A tryptophan in the loop between two strands marks the binding site on this target, a WYL domain-containing protein from Burkholderiales. Its partner here is a 79-residue helical minibinder. All structures and binding effects below are computed predictions, and none is an experimental finding.

Target sequence: MRRRKHIKLRLQYSDAQDQPSERTVRPLGCFYWGKVWTLVAWCEARHAFRSFRIDRMVEVQAVEGAGGAFRDEPGKTLADFLRSVLPIDEQARFLPYFE

Starting binder: QRLRRLRLFEFARRYGLVESEPDPLAEEMAEALAREETYEGVVRVIAEFAPRLRAARRASGSRRPYASPREAAYFALLQ

Structure prediction before any mutation:
């Protein structure tokens, strides 16, 4: 039986100016905001968190092989992202994300 | 517990950041994500729903604003 693991994504993404790009990312969470789904991820090439609109993803693929696996890494988790972008007085509203 | 780790979604409405109700396609995606037990399964859901979400956005055009100014502000903050 295959051991469960965290899998990186390869995204073919079209930005707001319809410019194509390819990204390899660690998916952290999906969020719905009014009428838009987003994927928050750690972007490997940028060494930074990024949010991607799912409706702008032209292709989405699991990265196969050993290079596609990842583990939650301190500094690169969803909780780390939320702490970095939310005002301290708003962070209590996101406690389930910090677990 | 494994389902918690594999569920990569949340609706900001529950925490008071947005006031809109999710549309049917959004609910369908949330249910599909909740059924997955592996990251490969979550990837397949994202891959399936991405073109559907794009088509729904095009059909609605830019005429559908965010439900409220508060939603728009928090969405921009998290981008």
């Amino acid at each position: 039986m295959r051991r469960r693991k965290h899998i990186k994504l390869r995204l073919q993404y079209s930005d707001a100016q319809d410019q194509p790009s390819e990204r390899t990312v660690r998916p952290l969470g999906c969020f719905y905001w009014g009428k838009v789904w987003t994927l928050v991820a750690w972007c490997e090439a940028r060494h930074a968190f990024r949010s991607f609109r799912i409706d702008r993803m032209v292709e989405v693929q699991a990265v196969e092989g050993a290079g596609g696996a990842f583990r939650d890494e301190p500094g690169k988790t969803l909780a780390d992202f939320l702490r970095s972008v939310l005002p301290i007085d708003e962070q209590a509203r996101f406690l389930p994300y910090f677990e | 517990q494994r389902l918690r780790r594999l569920r990569l979604f949340e609706f900001a409405r529950r925490y008071g950041l947005v006031e809109s109700e999710p549309d049917p396609l959004a609910e369908e995606m949330a249910e599909a994500l909740a059924r997955e037990e592996t990251y490969e399964g979550v990837v397949r859901v994202i891959a399936e729903f991405a073109p559907r979400l794009r088509a729904a956005r095009r059909a609605s055009g830019s005429r559908r604003p965010y439900a409220s100014p508060r939603e728009a502000a928090y969405f921009a903050l998290l981008q």

The tryptophan is the target's W33, and the binder's L17, V18, Y74, F75 and L78 gather around it. Each mutant is built on and compared with the template, the best design so far, beginning with the starting binder.

## Q79Y

The C-terminal substitution Q79Y ranks worse. The glutamine only grazes the target's S51, whereas the tyrosine residue makes a backbone hydrogen bond to the target's H6 in a shifted pose. The binder's L8 loses its backbone bond to target C30, and its F9 leaves target W37. The new bond apparently does not repay the rearrangement.

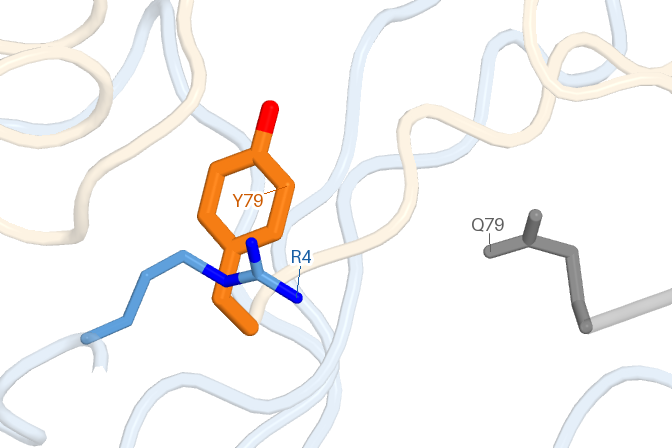
Q79Y near target R4, with the old binder overlaid on the new pose, the old side chain gray, the new one orange and the target blue. Here and below, any dashes link polar atoms that lie close in one sampled model; the description keeps to bonds found in a majority of the models.

## P22A, R54P and L78A

Combining P22A in a loop, R54P in helix 3 and L78A in helix 4 gives a mutant that ranks far worse. No reliable pose emerges. In the template, P22 rests on target Y32, R54 contacts target D55 and M57, and L78 lies against target W33, F81 and V85. Proline may disrupt the helix and the alanines offer less surface, but these effects cannot be separated.

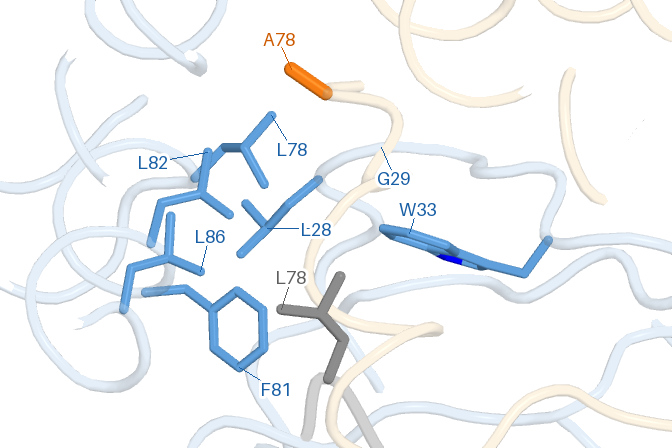
L78A overlaid on the earlier pose, with target W33, F81 and L82.

## F9V and A50V

With F9V in helix 1 and A50V in helix 3, the design ranks far worse. The template's F9 meets target W37 and its A50 meets target I54, while the mutant's placement is uncertain. Valine removes a ring at one site and adds bulk at the other, and it suits helices poorly, so either substitution could be responsible.

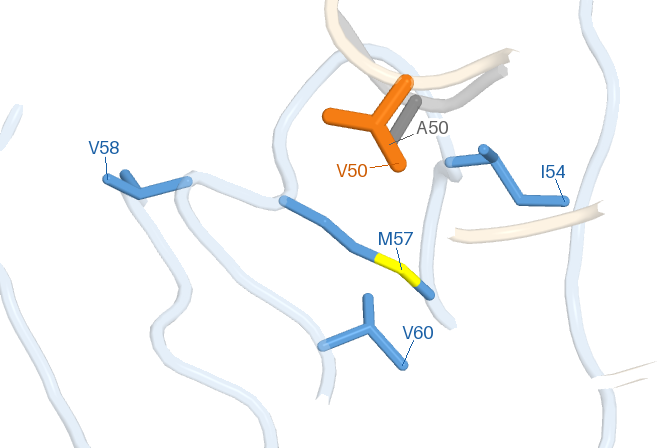
A50V with target I54, M57, V58 and V60.

## D23M and L78N

The loop substitution D23M, paired with L78N in helix 4, ranks worse. This mutant also lacks a dependable pose. The binder's D23 only brushes target Y32, so the likelier cause is a polar amide replacing leucine against the target's nonpolar W33, F81 and V85.

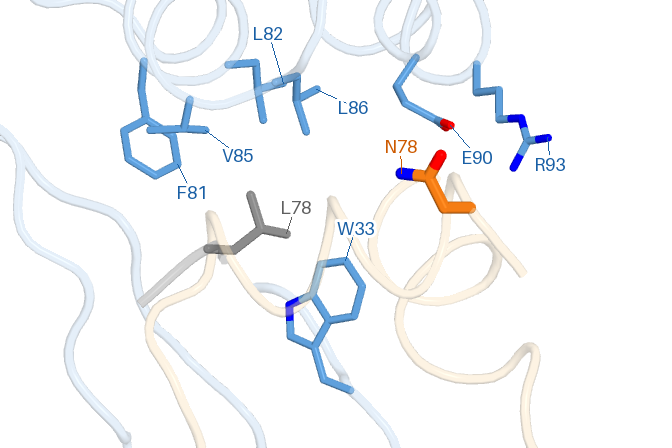
L78N overlaid on the earlier pose, with target W33, F81 and V85.

## L8K, E71T and L77F

L8K in helix 1, with E71T and L77F in helix 4, leaves the ranking about level. The lysine gives up leucine's contacts with target G29 and C30, while positions 71 and 77 have at most glancing contact before and after. The pose shifts, and new packing of the binder's R7 on target Y97 and its Y74 on target W37 may offset the losses.

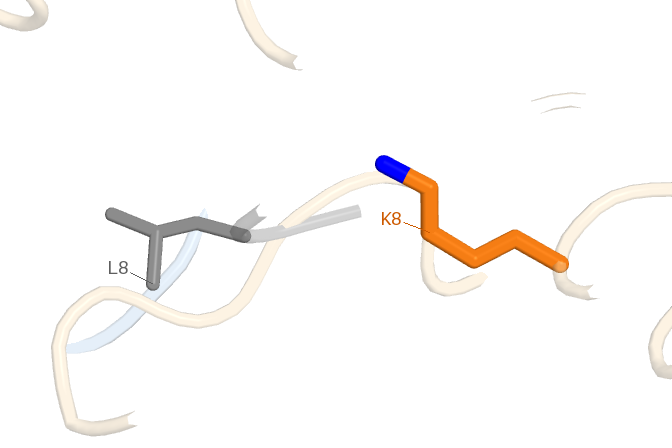
L8K with the old binder overlaid on the new pose and no target residue close enough to draw.

## G16Q

In the loop after helix 1, G16Q ranks much like the template. Neither glycine nor glutamine holds a steady contact with the target, which probably explains the tolerance. Elsewhere, the binder's F11 gains target F31 and L82, while its L8 loses the bond to target C30.

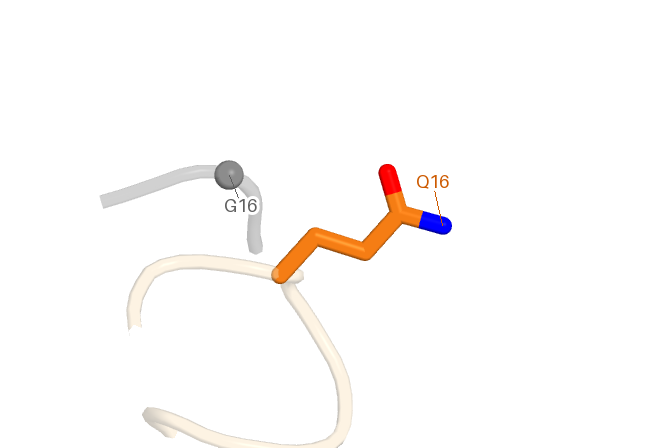
G16Q, with no target residue close enough to draw.

## L8I

Substituting L8I in helix 1 makes no real difference to the ranking. Leucine lies against target G29 and bonds to the C30 backbone, whereas isoleucine only skims target C30 and W37. As with lysine, the result suggests that these leucine contacts are dispensable.

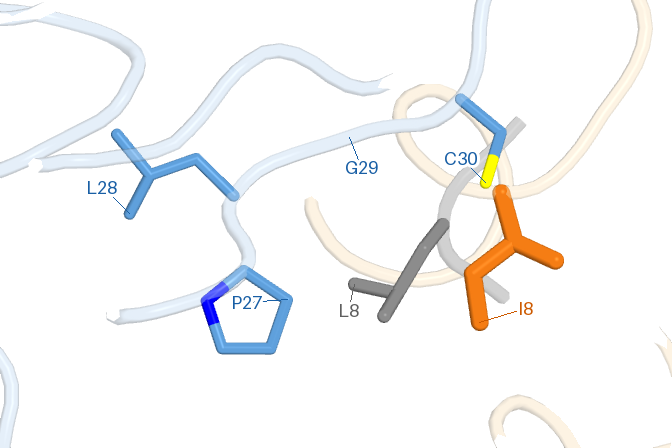
L8I with target P27, L28, G29 and C30.

## L78F

The helix 4 mutant L78F ranks better and becomes the template. Phenylalanine keeps leucine's contacts with target W33, F81 and V85 and the backbone hydrogen bond to S51, and it also reaches target F31, L82 and L86. The broad ring seems to fill this hydrophobic pocket more completely, outweighing the packing lost between binder F9 and target W37, and between binder F75 and target T38.

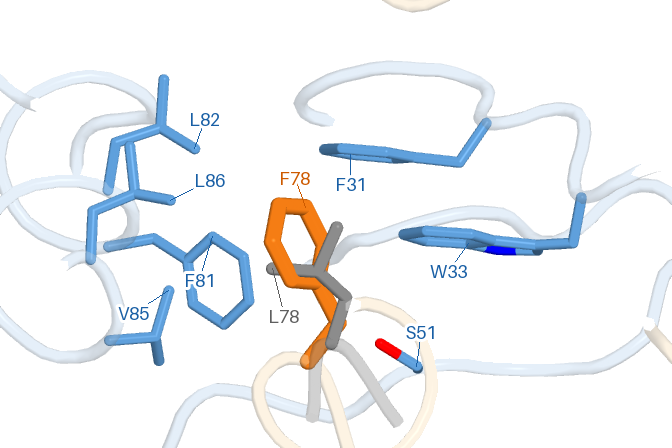
L78F with target F31, W33, F81, L82, V85 and L86.

## F9I, V18N and F78Q

Together, F9I in helix 1, V18N in the following loop and F78Q in helix 4 rank far worse. The pose moves, and position 9 loses the backbone bond to target C30 that it makes in this template. Position 18 trades target Y32 and W33 for K35, and Q78 finds no steady partner. Losing the ring from the pocket is a plausible cause, though the other substitutions may contribute.

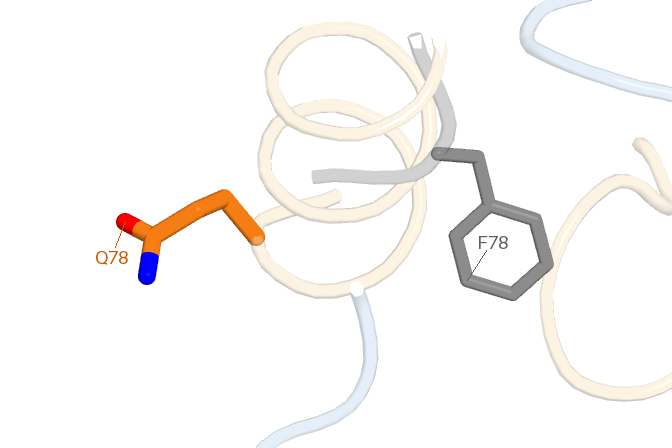
F78Q with the old binder overlaid on the new pose and no target residue close enough to draw.

## F9A, Y39A and F78D

A mutant carrying F9A, Y39A and F78D, in helices 1, 3 and 4, ranks far worse. It cannot be placed with confidence. Three aromatic rings disappear at once, including the pocket phenylalanine and Y39, which covers the target's H6, I7, P27 and F70. Their individual costs are unresolved.

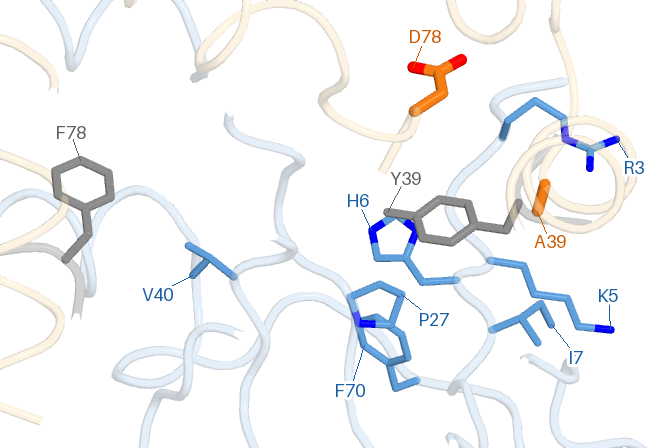
F78D and Y39A overlaid on the earlier pose, with target H6, I7, P27 and F70.

## P65R and F78D

Pairing F78D with the loop substitution P65R also ranks far worse. The binder's P65 makes backbone hydrogen bonds with target K35 and V36, which arginine only grazes. In a shifted pose, D78 leaves the pocket for target F52 and a salt bridge with target R50. That ion pair appears to be poor compensation for the lost contacts.

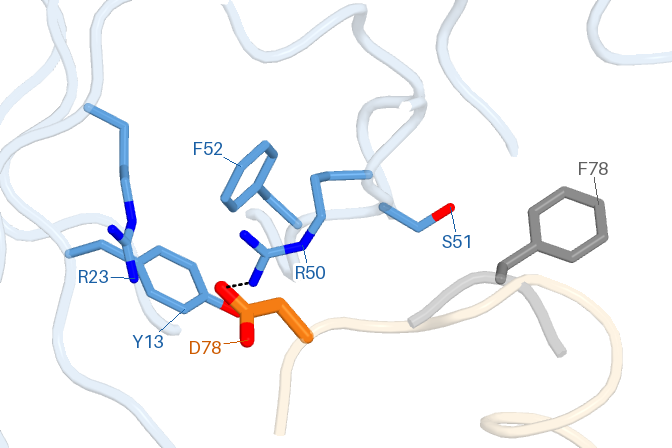
F78D with the old binder overlaid on the new pose, near target R50, S51 and F52.

## F9A, P65R and F78D

F9A in helix 1, combined with P65R and F78D, ranks far worse than the template. The binder shifts, its A9 has no steady contact, and its R65 only brushes target K35. D78 now lies loosely by target R4 and H6, which suggests that the salt bridge in the previous mutant is no firm anchor.

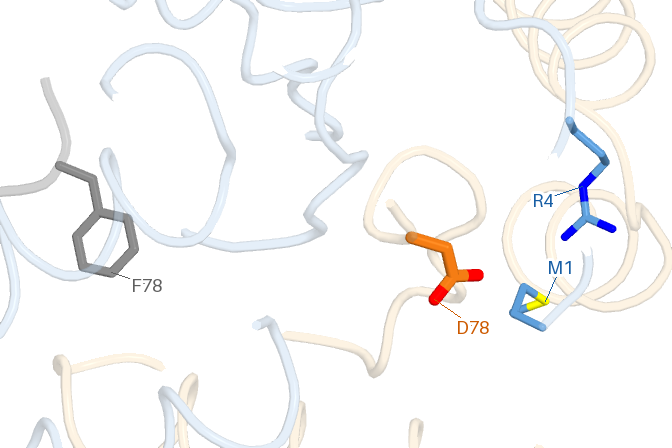
F78D with the old binder overlaid on the new pose, near target M1 and R4.

## R5P

R5P, in the N-terminal loop, ranks about the same and is not retained. Arginine has no steady partner, whereas proline rests on the target's L78. The binder's F9 gains target Y32 and W37, while its F78 loses target L86. The added contacts bring no clear advantage.

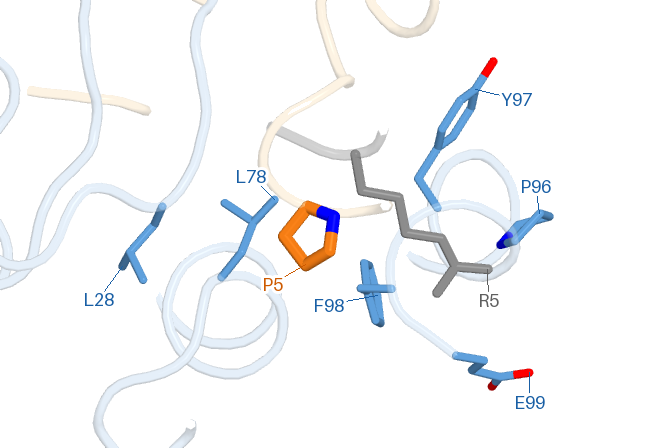
R5P with target L28, L78, Y97 and F98.

## R5I, P22K and R64W

The loop substitutions R5I, P22K and R64W together rank far worse. None of the new residues holds a steady contact, so position 22 loses its packing on target Y32 and position 64 its slight touch on target K35. As the pose shifts, binder V18 leaves target W33 and binder F78 leaves target F31. Altered loop shapes may disturb the fit, but no single cause is isolated.

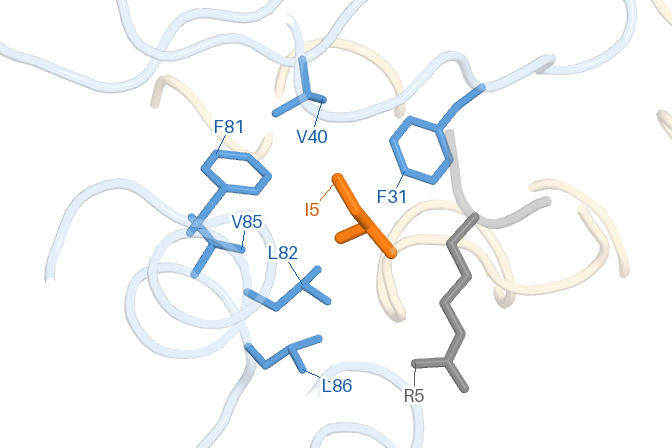
R5I with the old binder overlaid on the new pose, near target F31, F81 and L82.

## R5P, L6F and F75Y

R5P and L6F in the N-terminal loop, with F75Y in helix 4, rank better, and all three enter the template. Positions 5 and 6 previously had no steady partners. Now P5 rests on target L78 and forms a backbone hydrogen bond with target C30, while F6 lies along the target strand from P27 to C30. Y75 stays against target W33, as phenylalanine did. Since R5P alone changes little, F6 is a plausible contributor, but the gain belongs to the combination.

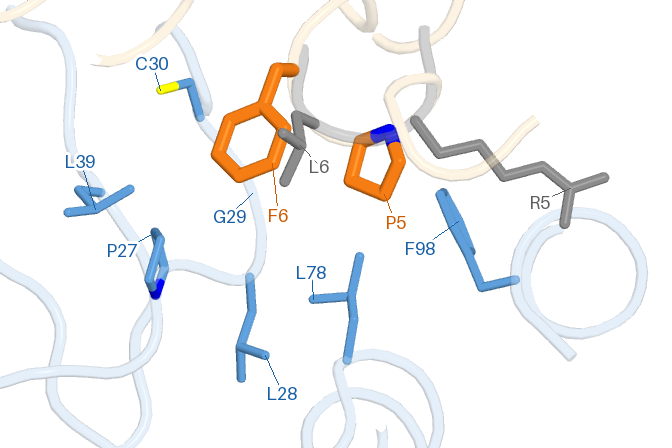
L6F and R5P with target P27, L28, G29, C30 and L78.

## A12M and A67G

With A12M in helix 1 and A67G in the loop before helix 4, the mutant ranks better and becomes the template. Alanine at position 12 has no steady contact, but the longer, flexible methionine reaches target F31 and W33. Position 67 remains in light contact near target W33 and K35, and the binder's R4 gains a hydrogen bond to the backbone of target Y97. Added hydrophobic packing is a reasonable explanation, although glycine may also help the loop adjust.

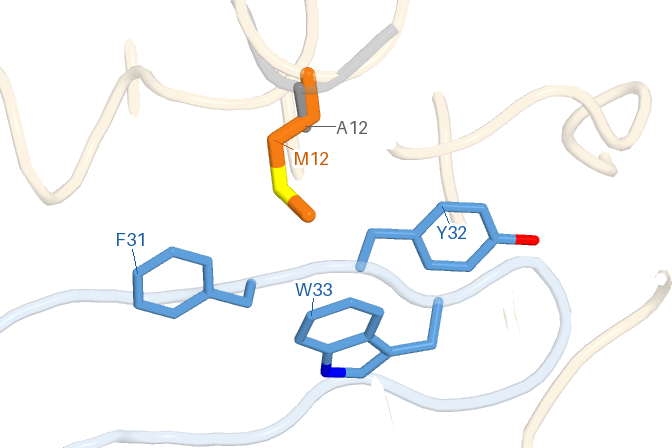
A12M with target F31, Y32 and W33.

## F78D

On its own, F78D in helix 4 ranks far worse. Aspartate abandons the target's F31, W33, F81, L82 and V85 and only grazes its S51 and F52. Binder V18 also loses target W33, and binder P65 loses its backbone bonds. A small, charged group is presumably costly to bury in this pocket, and that could account for much of the decline in the earlier F78D mutants.

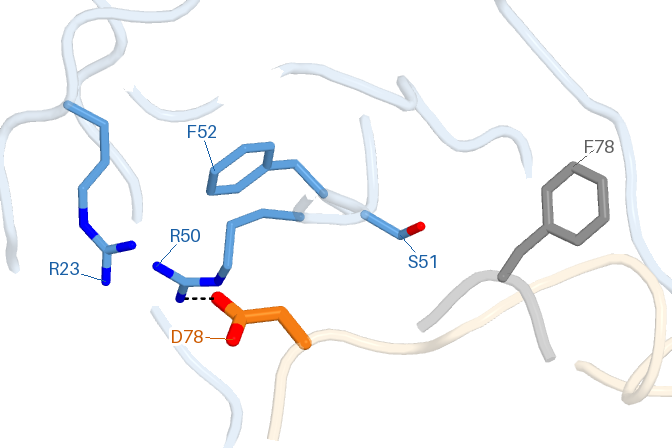
F78D with the old binder overlaid on the new pose, near target R50, S51 and F52.

## What the target asks of a binder

The best design carries R5P, L6F, A12M, A67G, F75Y and L78F. It ranks far better than the starting binder, and its interface is predicted with confidence.

Final binder: QRLRPFRLFEFMRRYGLVESEPDPLAEEMAEALAREETYEGVVRVIAEFAPRLRAARRASGSRRPYGSPREAAYYALFQ

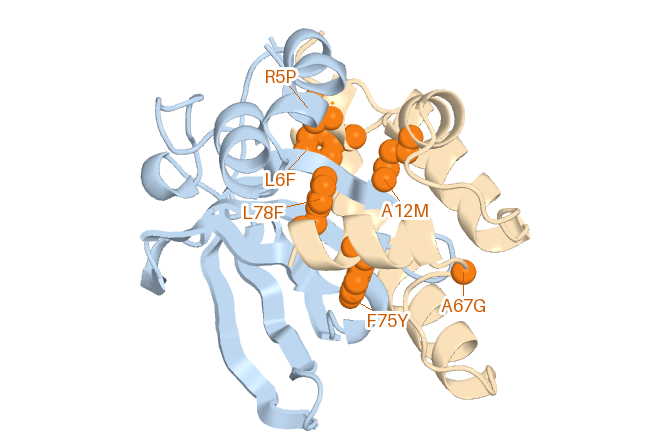
The final complex, with the target pale blue, the binder pale orange and side chains that differ from the start as orange spheres.

The predictions most clearly favor a large aromatic side chain at binder position 78, in the pocket formed by target F31, W33, F81, L82 and V85. As part of combinations, they also favor methionine at binder position 12 against target F31 and W33, and proline and phenylalanine at positions 5 and 6 along the target's P27 to C30 strand.

The rest of the modelled interface is largely nonpolar, though less directly tested. The binder's F9 meets target Y32 and W37, its V18, Y74 and Y75 flank target W33, and its Y39 covers target H6, I7 and P27. A small residue at binder position 50 faces target I54, and the binder's P65 pairs with the backbone of target K35 and V36. Binder positions 8 and 16 tolerate the substitutions tried on the starting design.

The predictions disfavor tyrosine at binder position 79 and combinations that remove the proline at 22 or 65. Above all, they argue against small, polar or charged residues at binder position 78, even when a salt bridge can form outside the pocket.